Designing a minibinder against a CheW-like domain

An arginine stands on one of the target's strands, offering a partner both a positive charge and a backbone available for hydrogen bonding. The target is a CheW-like domain-containing protein from Desulfobacterales, and the binder has 81 residues. All structures and changes in binding described here are computed, and none has been checked by experiment.

Target sequence: MIIDQDDIVQLVGFRIGTKLFGANILNVREILRDPSIDTIDGAPDFVQGISRIRGQVLPIIDLGRMLGVAADSKSGEKIWVLVAQAGKRNVGYVVDSVTPIIRVKTETILPTPDIILHSMRSKYINGVCETDKGLLVMVDLNRILVDDEVNAVDKVVVK

Starting binder: SRRRRYRVRVQLLDEEGGTRFRFLVDLIEEGISIYLRVDERDGEVSLNVINSTEEVDEELEEELEEVIREALREYLRRKRQ

Backbone model:
């Protein structure tokens, strides 16, 4: 294993409600602005529906629900979708807004405080850091869905 | 090609199906990062900015295109070895 000597991490910043999050840019394959979402009867509660992107079906996941954070989006408001990998497929995570790339120094990344771990589903959280946009909670988008949830998403796409 | 005004770091992050690539480009002195999806078809490249630290204007986009072509040419040459 080679330890990275760079002291900068590039994050895709995003908001759900008033909370600022960041994901390692390597885990975000694409960012979509207001894609069309078709709802699917019988889908799990965390699945908002599907979008068709360049001929491929993209399941759309309610990230606020997965993280336990109230979203600010109202019916009819435009959304953003972060495309990331879940298992062997891409999924889209709905967020309220996306920031320009946030560059943070690795040394400024702190362990997740206990109060945040208690208020959120903690297995996806990599830490926190102060930014010029406020306190940012780092999440690992590759770990949001667990195996059972990935399987449930796969069934939505097949239907 | 034109003389480059920027000190850049170019990282090829992955390749999909031999024609789609993800790159991270850093303008070292400026502290600017540009995250790109690059599609290659019949020797031509198409750049799509996924995200960046700040807006990418046409002049920078033209510079990025040249940088990416050079990086891809080098990658493909090494892949054949």
């Amino acid at each position: 294993m080679i330890i990275d000597q760079d002291d900068i991490v590039q994050l895709v910043g995003f908001r759900i409600g008033t909370k600022l999050f960041g994901a390692n840019i390597l885990n975000v394959r694409e960012i979509l602005r207001d894609p069309s979402i078709d709802t699917i009867d019988g889908a799990p509660d965390f699945v908002q529906g599907i979008s068709r992107i360049r001929g491929q079906v993209l399941p759309i996941i309610d990230l606020g629900r997965m993280l336990g954070v109230a979203a600010d989006s109202k019916s009819g408001e435009k959304i953003w979708v972060l495309v990331a990998q879940a298992g062997k497929r891409n999924v889209g995570y709905v967020v309220d807004s996306v920031t320009p790339i946030i560059r943070v120094k690795t040394e400024t990344i702190l362990p997740t405080p206990d109060i945040i771990l208690h208020s959120m589903r903690s297995k996806y959280i990599n830490g926190v850091c102060e930014t010029d946009k406020g306190l940012l909670v780092m999440v690992d988008l590759n770990r949001i869905l667990v195996d059972d949830e990935v399987n449930a998403v796969d069934k939505v796409v097949v239907k | 090609s034109r003389r480059r005004r920027y000190r850049v770091r170019v990282q090829l992050l992955d390749e999909e199906g031999g024609t789609r690539f993800r790159f991270l480009v850093d303008l070292i002195e400026e502290g600017i990062s540009i995250y790109l999806r690059v599609d290659e078809r019949d020797g031509e490249v198409s750049l799509n900015v996924i995200n960046s630290t700040e807006e990418v204007d046409e002049e920078l986009e033209e510079e990025l295109e040249e940088v990416i072509r050079e990086a891809l040419r080098e990658y493909l040459r090494r892949k054949r070895q």

That arginine is the target's Arg103, initially met by the binder's Asp26, Gly31, Ser33 and Thr53. The binder's fourth strand runs beside the target's Ile31, Pro100 and Ile101, while its other strands reach Gln10, Ile25, Leu26, Arg29 and Glu30. Each variant mutates the incumbent, the best binder so far, and is compared with it.

What does I50A do on the fourth strand?

Prediction: It is expected to hurt, so the starting design stays. Ile50 lies against the target's Glu30 and Ile31, and with alanine the model finds no reliable binding arrangement. A methyl group is probably too short to cover that surface.

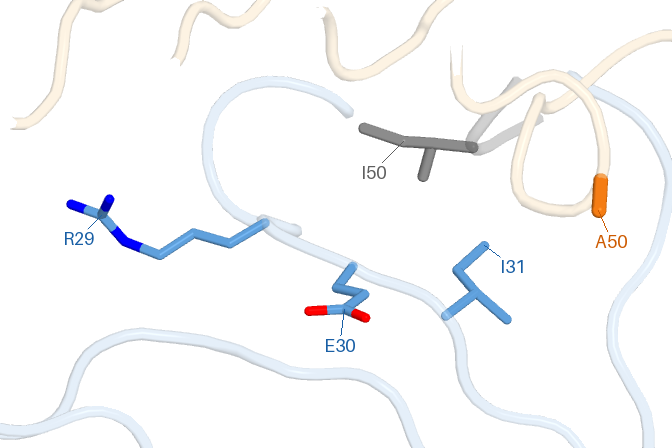
I50A overlaid on the earlier pose near the target's Arg29, Glu30 and Ile31, with the old side chain gray, the new one orange and target residues blue. Here and below, any dashes link polar atoms that lie close in one sampled model; the description keeps to bonds found in a majority of the models.

What about G31E, on the third strand?

Prediction: The modelled interaction gets much stronger, and this variant becomes the incumbent. Glu31 keeps glycine's backbone hydrogen bond to the target's Arg103, so that contact does not explain the gain. Glutamate may steady the strand and suit the nearby positive charge. Elsewhere, the binder's Gln11 and Leu24 reach Leu26 and its Arg9 bonds to Gln10, while Leu13 and Asp14 lose their partners.

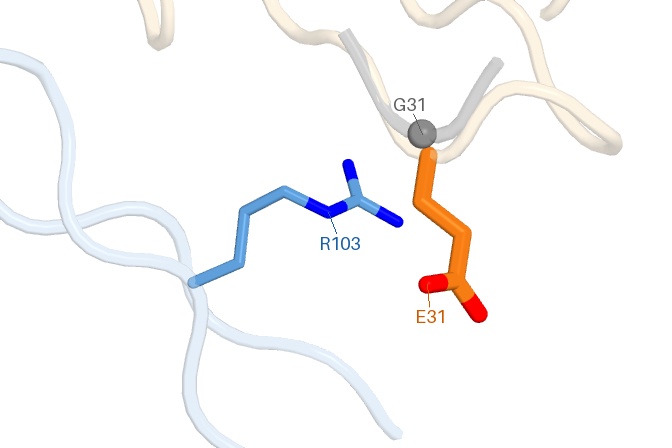
G31E beside the target's Arg103.

How do I32Y and I50Q fare together?

Prediction: The pair underperforms badly in silico and is dropped. Ile32 only grazes the target's Arg103, Ile50 rests against its Ile31, and the variant has no dependable placement. Polar glutamine may be a poor partner for isoleucine, but the bulky tyrosine could also be responsible.

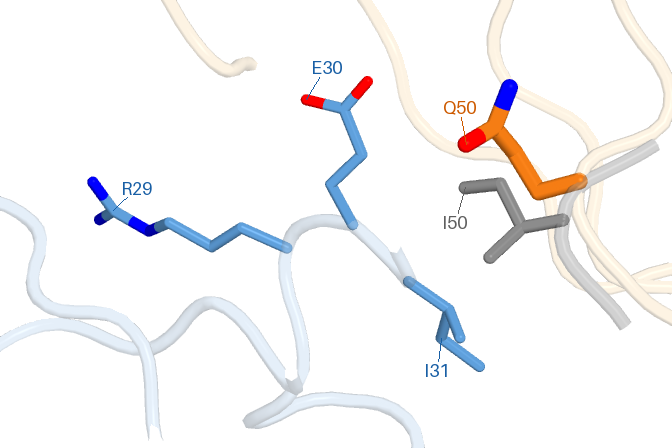
I50Q overlaid on the earlier pose near the target's Arg29, Glu30 and Ile31.

Suppose L13V, on the first strand, comes with N48E, on the fourth?

Prediction: This variant is more likely to bind, by the model, and both mutations are kept. Val13 touches the target's Arg29, where leucine had no lasting contact; position 48 stays clear of the target either way. The binder's Arg22 trades its closeness to Arg29 for a salt bridge with Glu30, though new like-charge pairings appear elsewhere. Valine's preference for strands may contribute, but neither mutation is tested alone.

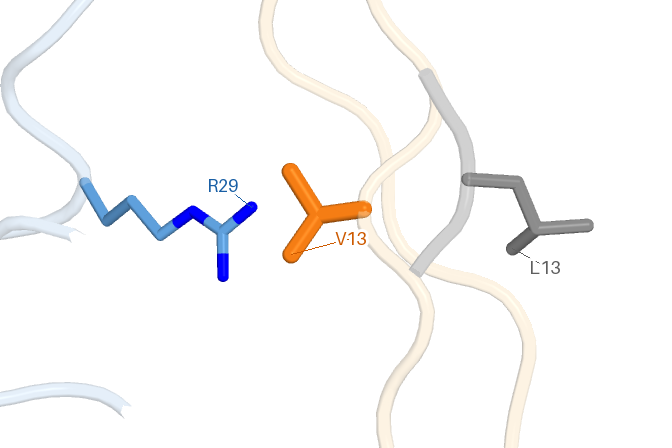
L13V beside the target's Arg29, with the old binder overlaid on the new pose.

Does F21Y, on the second strand, make a difference?

Prediction: It is predicted to be harmless but no real help, and the incumbent stands. Neither ring makes a sustained contact with the target, so the added hydroxyl presumably has nothing there to bond with.

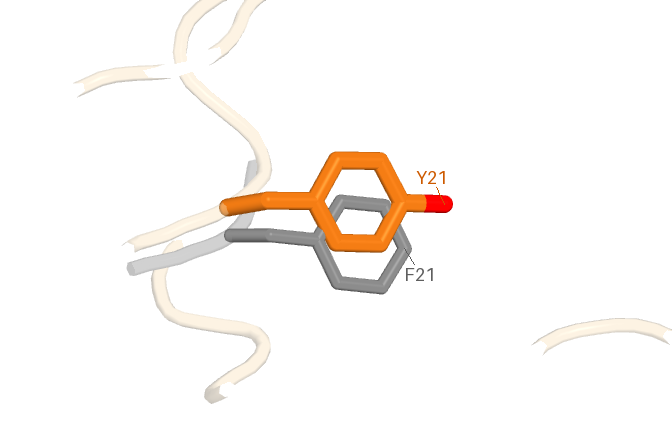
F21Y, with no target residue near enough to draw.

What happens with N51P, on the fourth strand?

Prediction: The modelled interaction gets much weaker, and the mutation is discarded. Asn51 nestles among the target's Ile31, Pro100 and Ile101 and hydrogen bonds to the backbone of Thr99. With proline, no credible complex emerges. Proline lacks both the side-chain amide and the backbone NH, and it may distort the strand just where the binder's Ser52 pairs with Ile101.

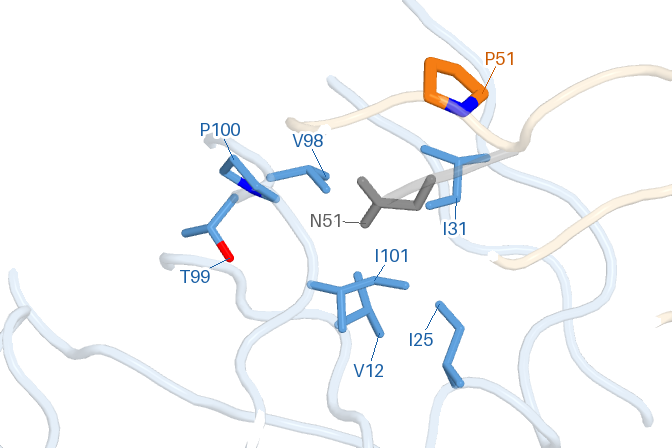
N51P overlaid on the earlier pose among target residues including Ile31, Thr99, Pro100 and Ile101.

How does the combination Q11R, G17P, T19G and F21Y compare?

Prediction: It outperforms the incumbent in silico, and all four mutations carry forward. On the first strand, Gln11 merely brushes the target's Leu26, whereas the longer Arg11 hydrogen bonds to Gln10, a contact that Arg9 gives up. The binder's Val13 moves to Leu26, its Asp14 regains a salt bridge with Arg29, and its Arg22 again sits near that positive charge. The other mutated positions make no regular target contact, though proline and glycine could help shape their loop. Credit belongs to the set.

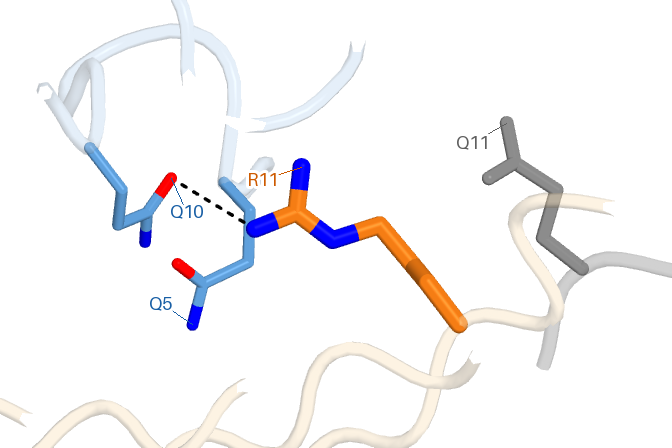
Q11R near the target's Gln5 and Gln10, with the old binder overlaid on the new pose.

And R11Q, E31R, Y35Q and I50V at once?

Prediction: Together they are expected to hurt greatly, and none is kept. The original residues meet the target's Gln10, Arg103, Ile25 and Ile31, respectively, with Tyr35 also bonding to the backbone of Ile25 and Val28. The variant cannot be positioned with confidence. A positive charge near Arg103 and the loss of the tyrosine ring are plausible causes, but the effects cannot be separated.

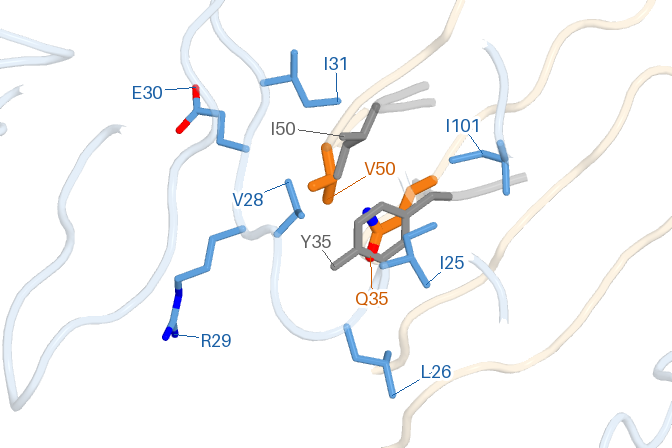
Y35Q and I50V with target residues including Ile25, Val28, Ile31 and Ile101.

What does the charge reversal R22E do on the second strand?

Prediction: It is predicted to be very harmful, so arginine stays. The binder's Arg22 lies along the target's Arg29 despite their like charges, and glutamate leaves the binding mode uncertain. Arginines can stack through their flat ends, which glutamate may be too short to imitate. It could also be repelled by the target's Glu30, or crowd the binder's acidic Asp14 and Glu16, which already engage Arg29.

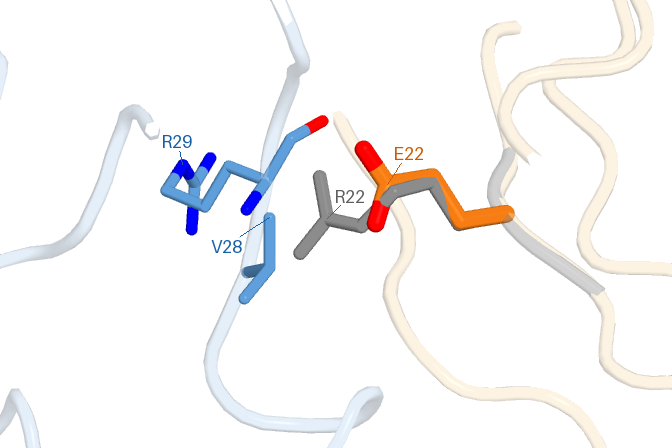
R22E overlaid on the earlier pose near the target's Val28 and Arg29.

What follows from R11Y?

Prediction: The variant is less likely to bind, by the model, and is set aside. Arg11 hydrogen bonds to the target's Gln10, while Tyr11 finds no consistent partner. A new bond from the binder's Arg37 to the backbone of Arg29 apparently does not compensate. A flexible polar side chain seems to suit this spot better than a rigid ring.

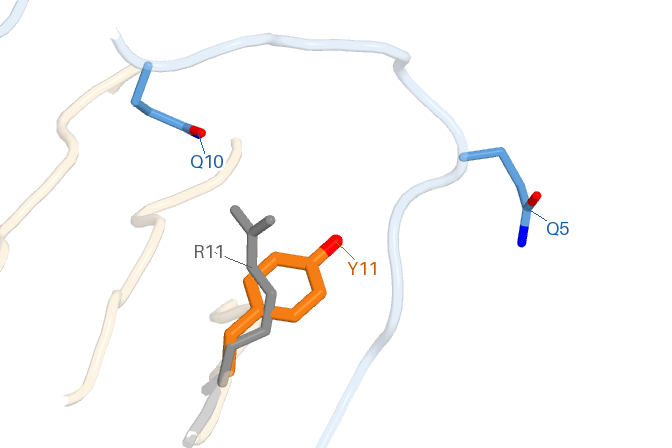
R11Y near the target's Gln5 and Gln10.

Where do R11W, E16D, I32T and I50F lead?

Prediction: The modelled interaction weakens sharply, leaving the incumbent in place. The original residues bond to the target's Gln10, form a salt bridge with Arg29, skim Arg103 and cover Ile31, respectively. No trustworthy pose remains. Large rings may fit poorly at 11 and 50, and aspartate may fall short of Arg29, but none can be singled out.

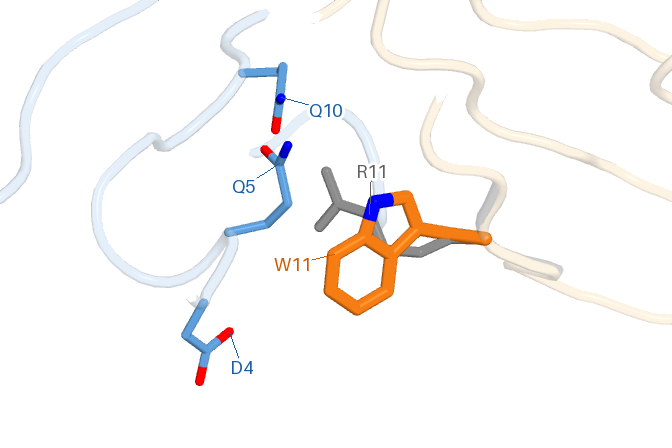
R11W overlaid on the earlier pose near the target's Asp4, Gln5 and Gln10.

How do L24E and D26N behave on the second strand?

Prediction: They are expected to hurt considerably and are not adopted. Glu24 replaces leucine's packing against the target's Gln10 with a hydrogen bond. Asp26 bonds to Gln10 and forms a salt bridge with Arg103, but Asn26 only skims these residues and Gln5. The binder's Arg11 also loses Gln10, and its Asn51 loses Ile31. The new hydrogen bond may not repay the cost of putting a charge where leucine sat.

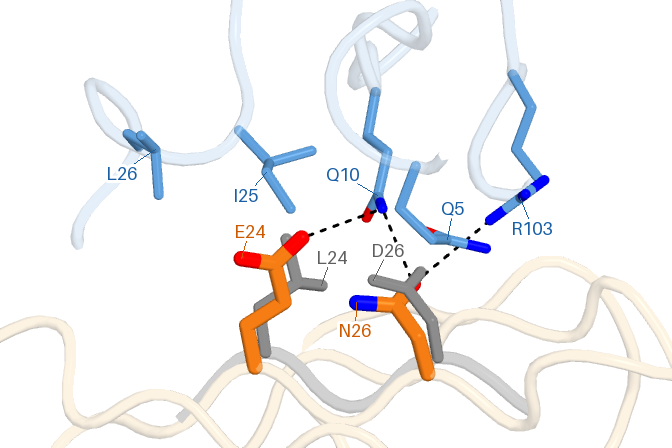
L24E and D26N near the target's Gln5, Gln10, Ile25, Leu26 and Arg103.

What if those positions take L24Y and D26E?

Prediction: This pair underperforms by a wide margin in silico and is rejected. Tyr24 both touches and hydrogen bonds to the target's Gln10, and Glu26 preserves the salt bridge to Arg103. However, the binder's positions 11, 26 and 33 all lose their bonds to Gln10. The larger side chains may crowd this polar network.

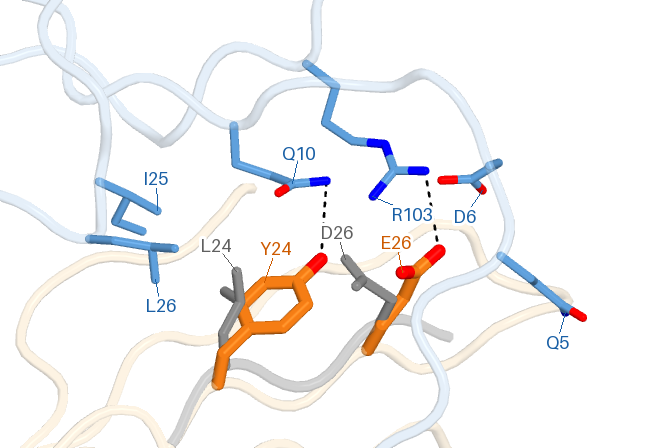
L24Y and D26E with target residues including Gln10, Ile25, Leu26 and Arg103.

What does D26N do alone?

Prediction: It is predicted to be harmless, without a gain, so aspartate stays. Asn26 keeps the bond to the target's Gln10 and replaces the Arg103 salt bridge with a hydrogen bond. The binder's Arg11 and Ser33 release Gln10 and its Arg37 releases Glu30, so those contacts alone cannot explain the other outcomes. Charge at 26 appears dispensable, which points to L24E, at least alongside Asn26, as the trouble in the earlier pair.

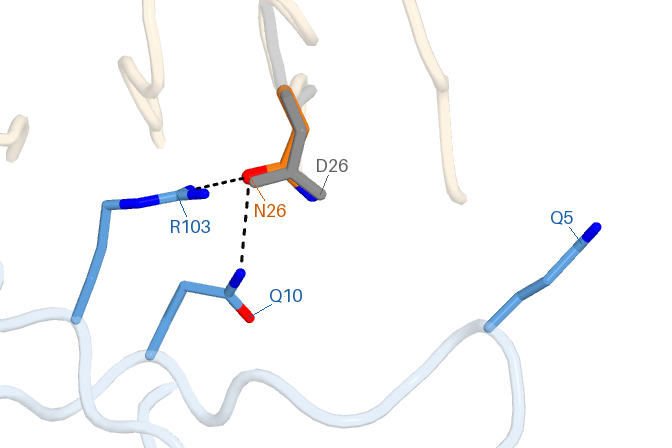
D26N near the target's Gln5, Gln10 and Arg103.

What comes of V13I, D14E, R22Y and Y35H?

Prediction: The modelled interaction is about as strong as before, and the incumbent remains. Ile13 still meets the target's Leu26, and Glu14 keeps the Arg29 salt bridge while reaching Asn90. Tyr22 lies against Arg29 and Glu30, bonding to Glu30 and Arg54, so a flat ring may stand in for arginine. His35 stays against Ile25 but bonds to the backbone of Arg29 instead of Ile25 and Val28. The binder's Ser33 loses Gln10 and its Asn51 loses Ile31, so gains and losses may cancel.

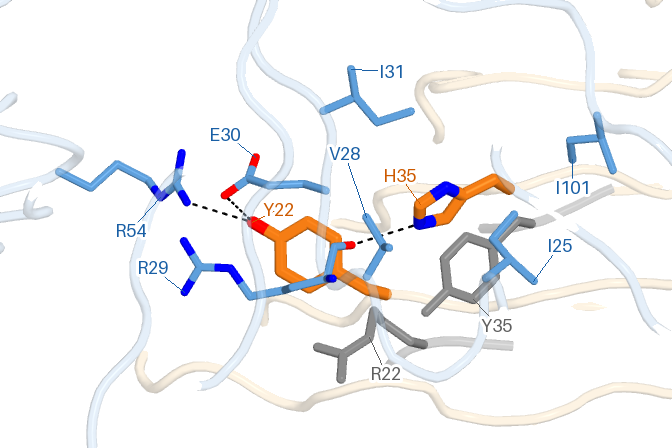
R22Y and Y35H with target residues including Ile25, Val28, Arg29, Glu30 and Arg54.

How does the binder respond to E16K, L24V, I28L and E31Q?

Prediction: The set is predicted to be very harmful and is abandoned. Lys16 turns a salt bridge with the target's Arg29 into a meeting of like charges. Val24 touches Ile25 instead of Gln10, and Gln31 has only marginal contact with Arg103, losing the backbone bond. Loop position 28 stays off the target. Losing acids near both arginines may matter, although no mutation is isolated.

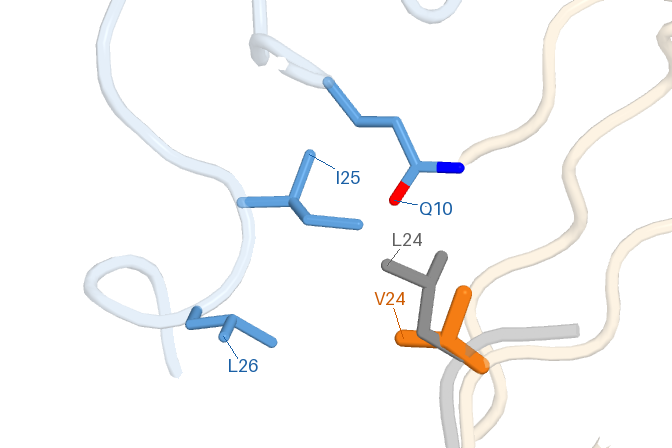
L24V near the target's Gln10, Ile25 and Leu26.

What about R11L with I50V?

Prediction: This variant is less likely to bind, by the model, and is not retained. Leu11 gives up the hydrogen bond to the target's Gln10 and leans against Leu26. Val50 still reaches Ile31, with one carbon fewer. Lost polarity at 11 or reduced bulk at 50 could each account for the decline.

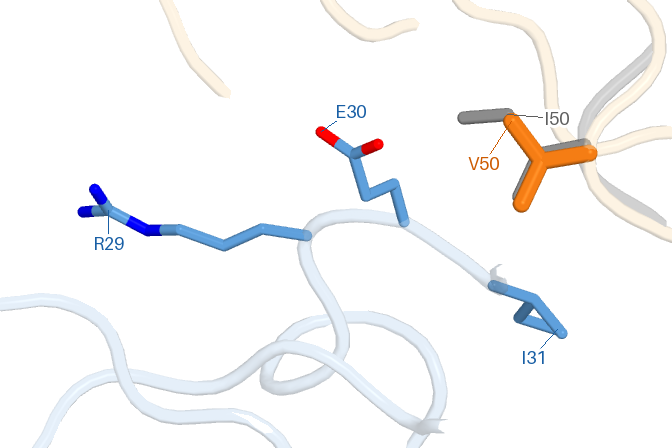
I50V near the target's Arg29, Glu30 and Ile31.

How do V13E and R22I fare?

Prediction: They underperform severely in silico, and the incumbent holds. Val13 contacts the target's Leu26 and Arg22 flanks its Arg29, but the variant has no convincing docked arrangement. Glutamate may be unwelcome beside leucine, and branched isoleucine lacks the flat face of arginine or tyrosine. Either could be responsible.

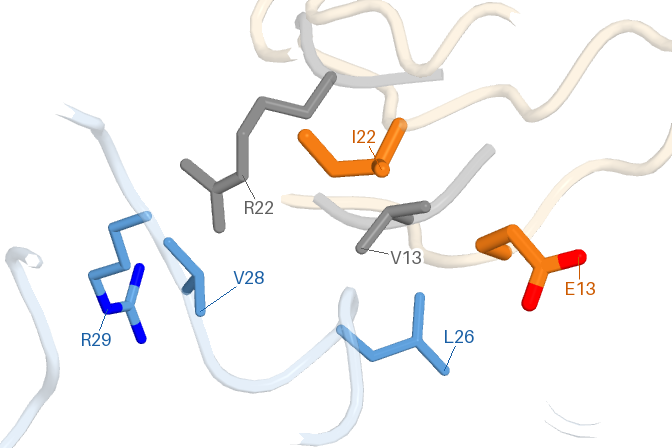
V13E and R22I near the target's Leu26, Val28 and Arg29.

The best design overall carries Q11R, L13V, G17P, T19G, F21Y, G31E and N48E. It is predicted to bind far better than the start, with a confidently modelled interface.

Final binder: SRRRRYRVRVRLVDEEPGGRYRFLVDLIEEEISIYLRVDERDGEVSLEVINSTEEVDEELEEELEEVIREALREYLRRKRQ

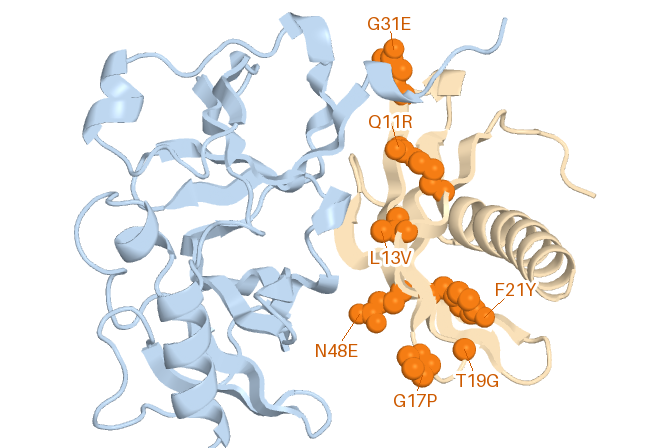
The final complex, with the target pale blue, the binder pale orange and side chains that differ from the start as orange spheres.

What does this target want from a binder? The predictions favor an intact fourth strand, with isoleucine at 50 against the target's Ile31, asparagine at 51 bonding to Thr99, and Ser52 paired with Ile101. Around the target's Arg103 and Gln10, they favor glutamate at 31, a short polar aspartate or asparagine at 26, leucine at 24 and arginine at 11, with Ser33 retained.

Along the target's Ile25 to Arg29, the favored designs have a branched hydrophobic residue at 13, acids at 14 and 16, a ring capable of hydrogen bonding at 35, and a large, flat-ended residue at 22. This evidence comes mostly from combined mutations. Single mutations argue against alanine at 50, proline at 51, glutamate at 22 and tyrosine at 11, and glutamate at 24 also looks unfavorable. Even beside an arginine, the predictions favor a charge only where its shape and neighbors suit it.